# Reading a minibinder interface on a Tail tube GTA-gp10-like protein

Our target was the Tail tube GTA-gp10-like protein from Sphingomonadaceae, possibly a single domain of it: MANKLKGEVAFNACGSNFTLVMDFNALCEIDTDLGISIDEIGAKLAGSAPTIRSVFRIGLAAKHGAMTDLEAGRLIGDIGPTKAAELLAEALQASFPEVAKPGADPRAAPGKPAPKKPRGTTGRP

And our starting point was this 64-residue minibinder: SSYEREARMLKRLIRILEKMLKKLKEVLKSGKGDSEIIRIFIKVVEELIKELKERLKEVIKKMQ

In silico complex, binder last:
């Protein structure tokens, strides 16, 4: 059973199990890579099959790593574009309660910049 | 307070979703795109708005 509290939705395609993730990081990536803001996602998905494929690719990357549009397209070919849109809509629905929580920080880890050097300078053998 | 911050975030999310719903209905009316996919998103967005509005009412009650 997928963890919908984190914007995760499980499905099977091409004989394998996949997990689609539409958490805040995925939504930011959709904006950065595709130029699609949160309020535009639904309309853009409904009007463009290539957009469904690209958003599906982004949603798979968190659990399955880098994926091409062609590979995402193959999965969509197996389950159908209507099912793919349904999965995306379910994942989006699951992500919105988490975004509403106070203290959510979509880009930076709370209080910890990621690029800081390790403190263990003595650990350089 | 944390309830006041949550209420502001819920109101913002509801406004974003209402914009999304408006755009979906415009696309549906235009006859462009895949109507089955449009209707799937309309249904999900309407349900989510309803859920968030119910949660907003509960949060407002807790502020009283």
């Amino acid at each position: 059973m997928a963890n919908k509290l984190k914007g995760e939705v499980a499905f099977n395609a091409c004989g394998s199990n996949f997990t689609l993730v539409m958490d805040f990081n995925a939504l930011c990536e959709i904006d950065t890579d595709l130029g699609i803001s949160i309020d535009e996602i639904g309309a853009k998905l409904a009007g463009s099959a290539p957009t469904i494929r690209s958003v599906f690719r982004i949603g798979l990357a968190a659990k399955h790593g880098a994926m091409t549009d062609l590979e995402a397209g193959r999965l969509i070919g197996d389950i159908g574009p209507t099912k793919a849109a349904e999965l995306l809509a379910e994942a989006l629905q699951a992500s919105f309660p988490e975004v509403a929580k106070p203290g959510a920080d979509p880009r930076a880890a709370p209080g910890k910049p990621a690029p800081k050097k390790p403190r263990g300078t003595t650990g350089r053998p | 307070s944390s309830y006041e911050r949550e209420a502001r975030m819920l109101k913002r999310l509801i406004r974003i979703l209402e914009k999304m719903l408006k755009k979906l209905k415009e696309v549906l009316k235009s006859g462009k795109g895949d109507s089955e996919i449009i209707r799937i998103f309309i249904k999900v967005v309407e349900e989510l708005i309803k859920e968030l509005k119910e949660r907003l009412k509960e949060v407002i009650k807790k502020m009283q």

Picture the site in three parts: a helical stretch of the target from I38 to G47, another from T82 to Q93, and a loop beginning at F96. Against these lay the binder's two helices, joined by a short loop.

Every structure here was computed, and every gain, loss or tie was a calculated estimate, never a measurement. Each variant was built on the best design so far, which I'll call the reference. Mutated residues always belong to the binder, and the partners they touch to the target.

## 1. I40→L and V44→A

We began on the second helix, where I40 rested on the target's E86, and V44 on A89 and Q93. Against the reference, the variant lost on predicted binding. It had no reliable pose to inspect. Alanine may have left a gap, but leucine's different branching could also have mattered.

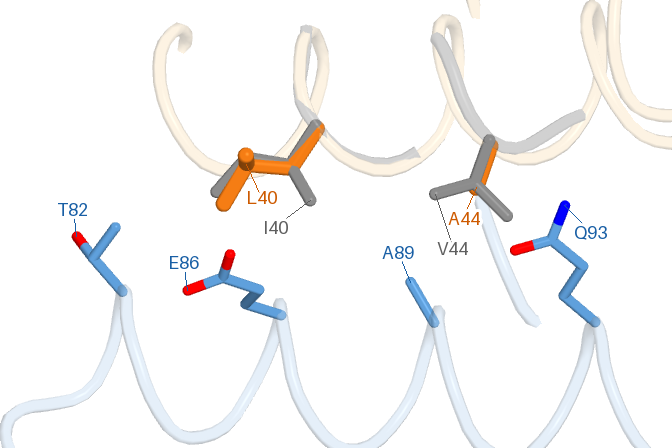
I40→L and V44→A laid onto the earlier pose near T82, E86, A89 and Q93, with old side chains gray, new ones orange and target residues blue. These views use one predicted model apiece and draw its polar contacts as dashes; only those that persist from model to model count as bonds in the text.

## 2. D34→V

In the binder's loop, D34 made a backbone-to-backbone hydrogen bond with the target's A46. The computed verdict on valine was a setback, with no dependable pose. Valine has the same backbone groups, so perhaps its branched side chain disfavored the loop shape that presented them.

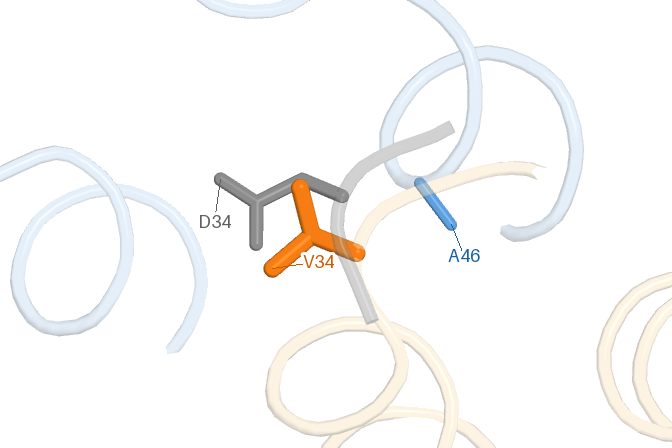
D34→V beside the target's A46.

## 3. K50→A and L52→F

Neither of these second-helix residues had a steady target contact. Here the pair raised predicted binding and became the reference. A50 still touched nothing consistently, while F52 reached the target's F96 and P97. Aromatic rings pack well against both, making F52 the likelier contributor, though the mutations weren't separated.

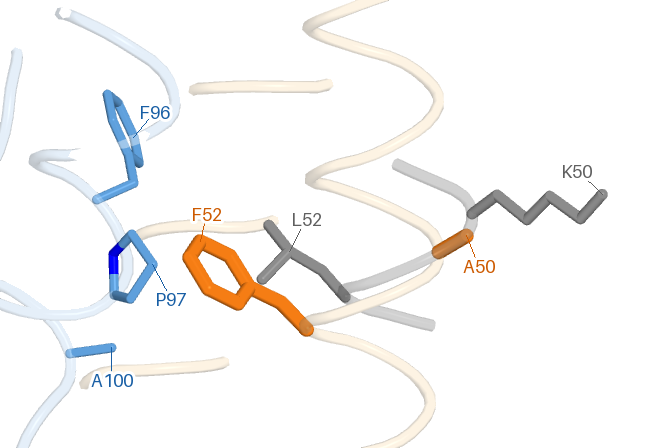
L52→F and K50→A, with the target's F96, P97 and A100.

## 4. I16→D and D34→E

On the first helix, I16 grazed the target's I38 and D39, while D34 held its backbone bond to A46. With these mutations, the modelled association seemed to deteriorate sharply, and the pose became uncertain. A new negative charge near D39 could have been repelled, or glutamate could have unsettled the loop.

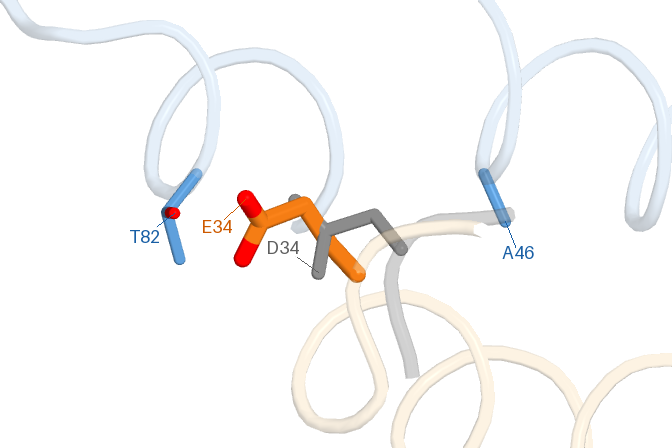
D34→E with the target's A46 and T82.

## 5. M9→R and F41→L

M9 touched the target's A100, and F41 bridged both helical stretches through G42, L45 and A89. In predicted binding, the advantage went heavily to the reference. No trustworthy pose emerged. Leucine may have underfilled the ring's space, and arginine brought charge to a nonpolar contact.

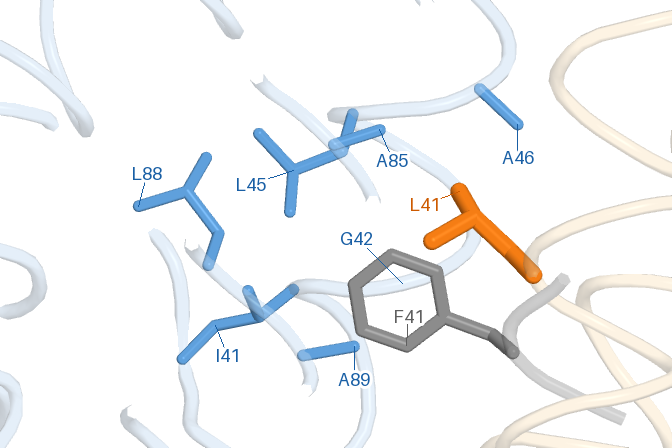
F41→L among the target's G42, L45, A46, A85, L88 and A89.

## 6. L13→M

L13, on the first helix, lay against V99 and A100 in the target's loop. The prediction for methionine was a large improvement, giving us a new reference. M13 kept A100 and traded V99 for F96 and P97. Its longer, flexible chain probably fitted those rings more easily.

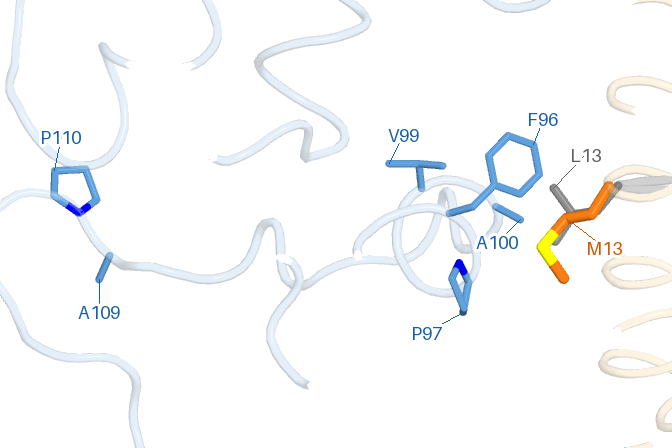
L13→M near the target's F96, P97, V99 and A100.

## 7. M13→W

Next, tryptophan replaced that methionine on the target's F96, P97 and A100. This kept predicted binding about steady, so M13 stayed. W13 touched the target's I38, F96, V99 and A100. Apparently there was room for a large hydrophobic group, but no reward for the extra bulk.

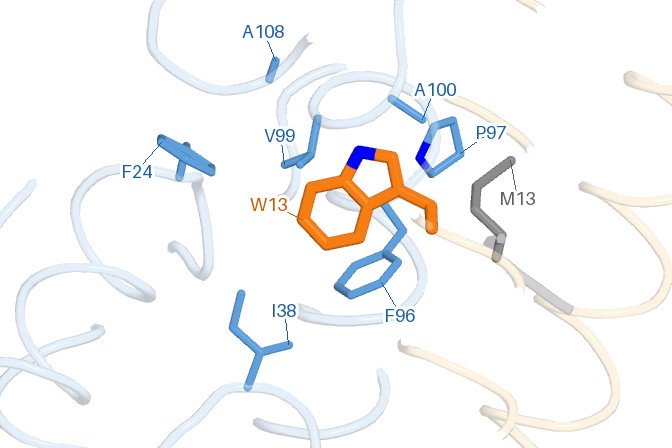
M13→W with the target's I38, F96, P97, V99 and A100.

## 8. I16→V and E51→Y

By now I16 leaned on the target's F96, while E51, on the second helix, had no steady partner. The computed association appeared to weaken greatly, leaving no credible pose. Valine might have fallen short of F96, but the contacts couldn't tell us what tyrosine did.

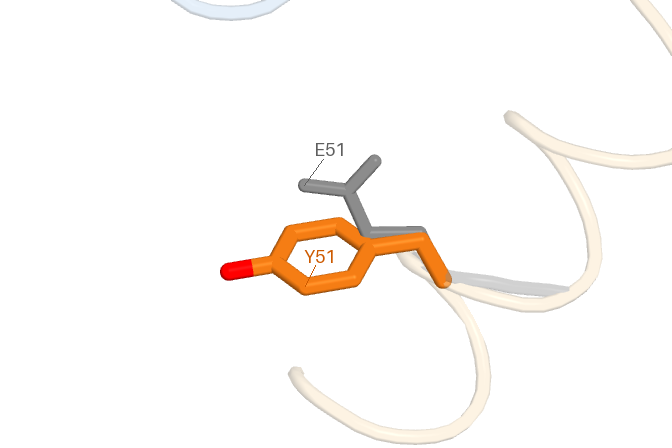
E51→Y laid onto the earlier pose, with no target residue close enough to draw.

## 9. L24→V

L24, on the first helix, covered the target's G42. Between valine and the reference, predicted binding strongly favored the reference. V24 touched G42 and A43, and the binder's I16 and M20 gained contacts too. But D34 lost its bond to A46, and F41 lost G42. The shorter side chain seemingly reseated the binder at the expense of more valuable interactions.

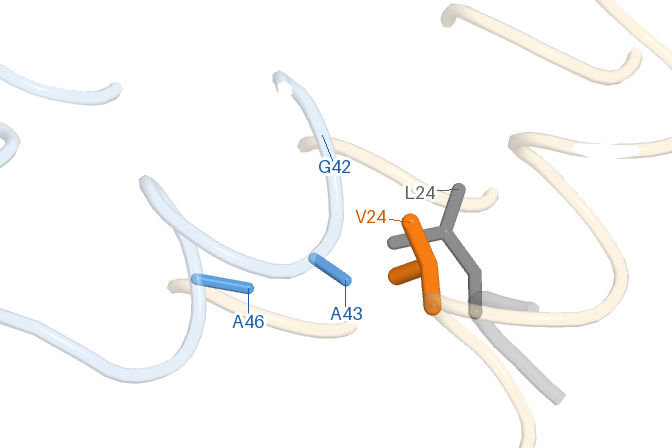
L24→V facing the target's G42, A43 and A46.

## 10. I16→V and K23→L

I16 rested on the target's F96, and K23, further along the first helix, formed salt bridges with D39 and E40. The computed result was a major setback. V16 touched the target's I38 and D39 instead, and L23 only brushed the acidic pair. Losing the charge pairing was a plausible cause, although I16→V had now featured in two large predicted losses.

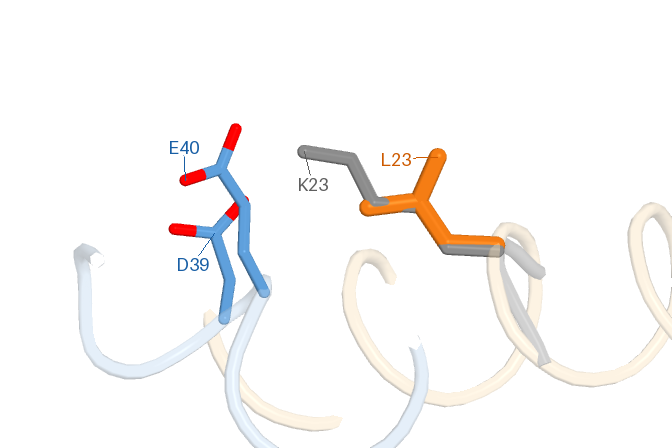
K23→L opposite the target's D39 and E40.

## 11. I40→V and F41→Y

I40 lay on the target's E86, and F41 nestled among G42, L45, A85 and A89. Together the mutations lowered predicted binding steeply, and no firm pose remained. Tyrosine may have buried a hydroxyl in nonpolar surroundings, though the smaller valine could share the blame.

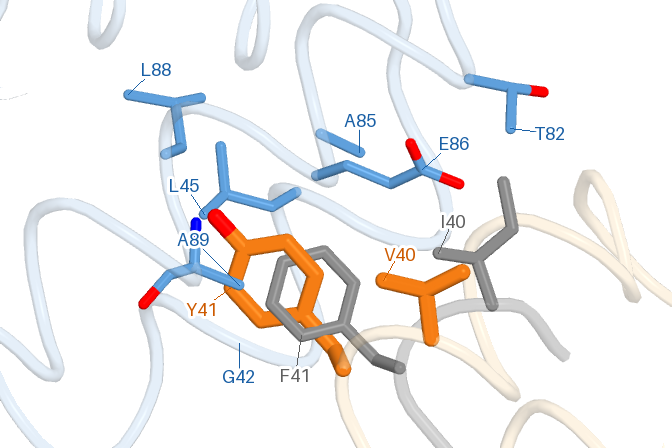
F41→Y and I40→V near the target's G42, L45, A85, E86 and A89.

## 12. K19→H and F52→G

K19, on the first helix, just skimmed the target's D39, while F52 sat against F96 and P97. With this pair, the modelled association seemed to worsen. H19 still skimmed D39 and the binder's L24 gained A43, but G52 had no steady contact. Removing the ring was the likelier cost, and glycine also tends to destabilize helices.

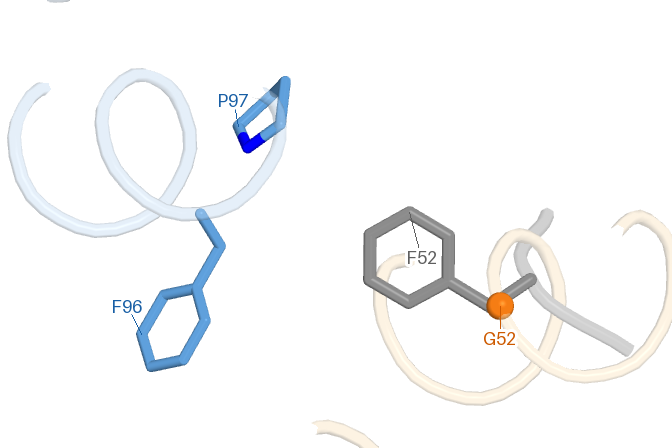
F52→G beside the target's F96 and P97.

## 13. E36→T and F52→Y

E36, early in the second helix, touched the target's T82, and F52 still met F96 and P97. The predicted advantage went to the variant, which became the reference. T36 hardly reached T82. Y52 contacted F96 and V99 and hydrogen-bonded to P97's backbone. The binder's E51 gained V99, E54 gained P102, and F41 exchanged A85 for L92. Tyrosine plausibly anchored the loop, although threonine's share wasn't isolated.

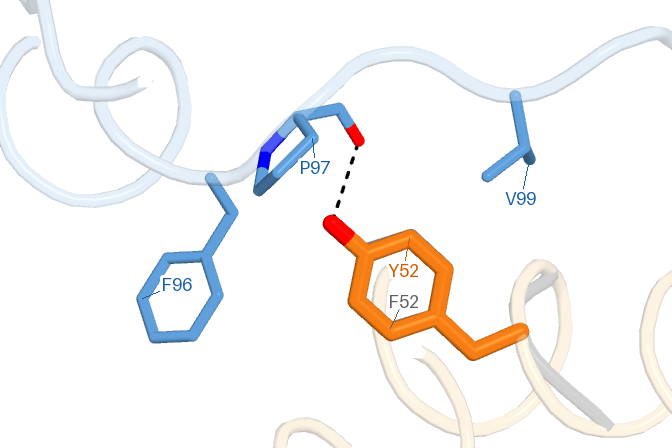
F52→Y with the target's F96, P97 and V99, the old binder laid onto the new pose.

## 14. L24→T and L48→G

L24 covered the target's G42, and L48, on the second helix, lay across Q93 and F96. In sum, the prediction was a severe setback, without a convincing pose. Both mutations removed hydrophobic bulk and lowered helix propensity, so either could have been responsible.

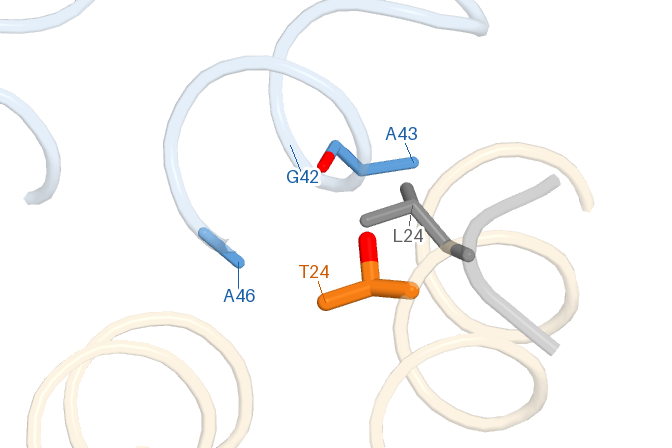
L24→T near the target's G42, A43 and A46.

## 15. I38→V and Y52→I

The binder's own I38 touched the target's A46, while Y52 held F96, V99 and the P97 backbone. Here predicted binding fell a long way. V38 scarcely reached A46, and I52 kept only F96. The binder's V27 gained A43, but F41, E51 and E54 each lost a contact. The interface probably loosened at both ends.

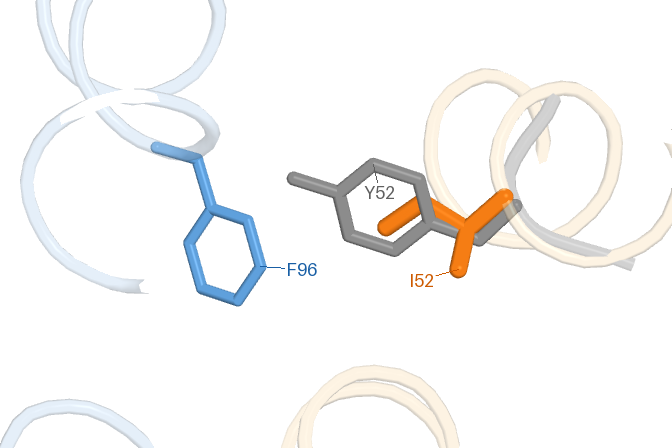
Y52→I beside the target's F96, the old binder laid onto the new pose.

## 16. E51→Y and Y52→F

E51 rested on the target's V99, next to Y52 and its hydrogen bond to P97. With both replaced, the computed association seemed much poorer, and the pose was unresolved. Phenylalanine couldn't make that bond, yet earlier references had accommodated it. That cast suspicion on E51→Y, which had accompanied a lost pose before.

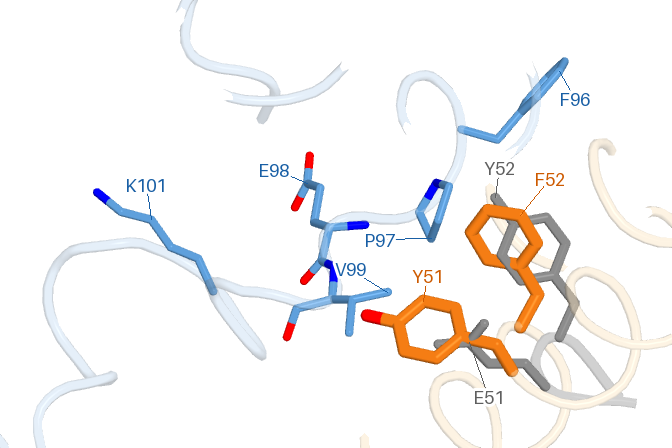
Y52→F and E51→Y along the target's F96, P97, E98, V99 and K101.

## 17. L48→G and K61→A

L48 spanned the target's Q93 and F96, whereas K61, near the binder's end, had no steady contact. The reference won on predicted binding by a wide margin. A61 remained uninvolved, and G48 barely met Q93. F41 lost L88, E51 lost V99, and Y52 lost its hydrogen bond. Most likely, leucine had been supporting the neighboring contacts too.

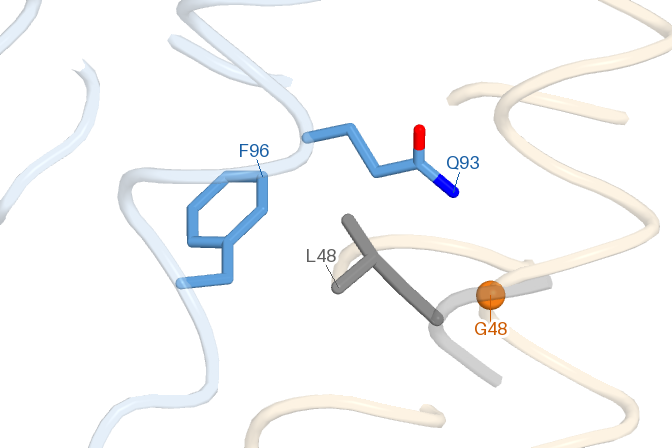
L48→G facing the target's Q93 and F96.

## 18. L17→Y and E51→Q

L17, on the first helix, touched the target's F96, and E51 touched V99. The computed outcome was a setback. The pose shifted, putting Y17 on L92 and Q51 on F96. The binder's K19, L48 and R55 gained contacts, but M13 lost F96, M20 lost L92, and Y52's hydrogen bond disappeared. Perhaps the bulkier ring pushed the binder out of register, though glutamine may have contributed.

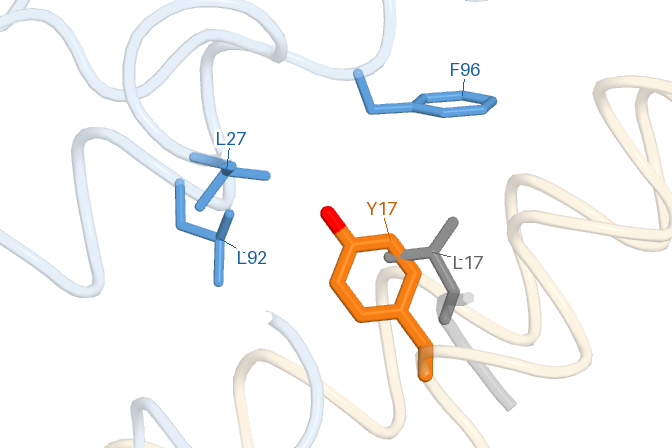
L17→Y with the target's L27, L92 and F96.

## What this target wants

The best design was variant 13, carrying L13→M, E36→T, K50→A and, in two steps, L52→Y. Its predicted binding was far better than the start's, with a confidently modelled interface.

Here is its sequence: SSYEREARMLKRMIRILEKMLKKLKEVLKSGKGDSTIIRIFIKVVEELIAEYKERLKEVIKKMQ

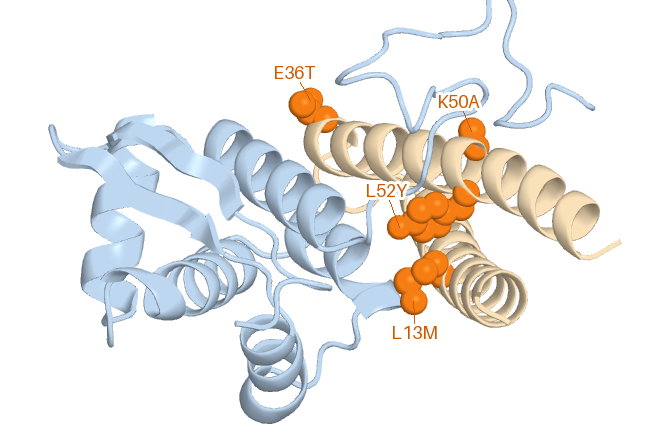
The final complex, with the target pale blue, the binder pale orange and side chains that differ from the start as orange spheres.

So what did the predictions favor? Around the target's F96, they favored hydrophobic side chains: methionine or tryptophan at binder position 13, leucines at 17 and 48, and an aromatic at 52, ideally a tyrosine bonding to P97's backbone.

Across the target's helices, they favored F41 in the nonpolar groove, flanked by I40 and V44, with a full-length leucine at 24 over G42. The polar anchors were the binder's K23, opposite D39 and E40, and D34, bonding through its backbone to A46.

They disfavored shrinking the packing residues, putting glycine in the interface helix, replacing D34, and placing tyrosine at 17, 41 or 51. Most of those warnings came from paired mutations, so hold them loosely. The cleanest evidence came from single changes at 13, 24 and 34, and position 24 left us a general lesson: new contacts need not make up for the ones they displace.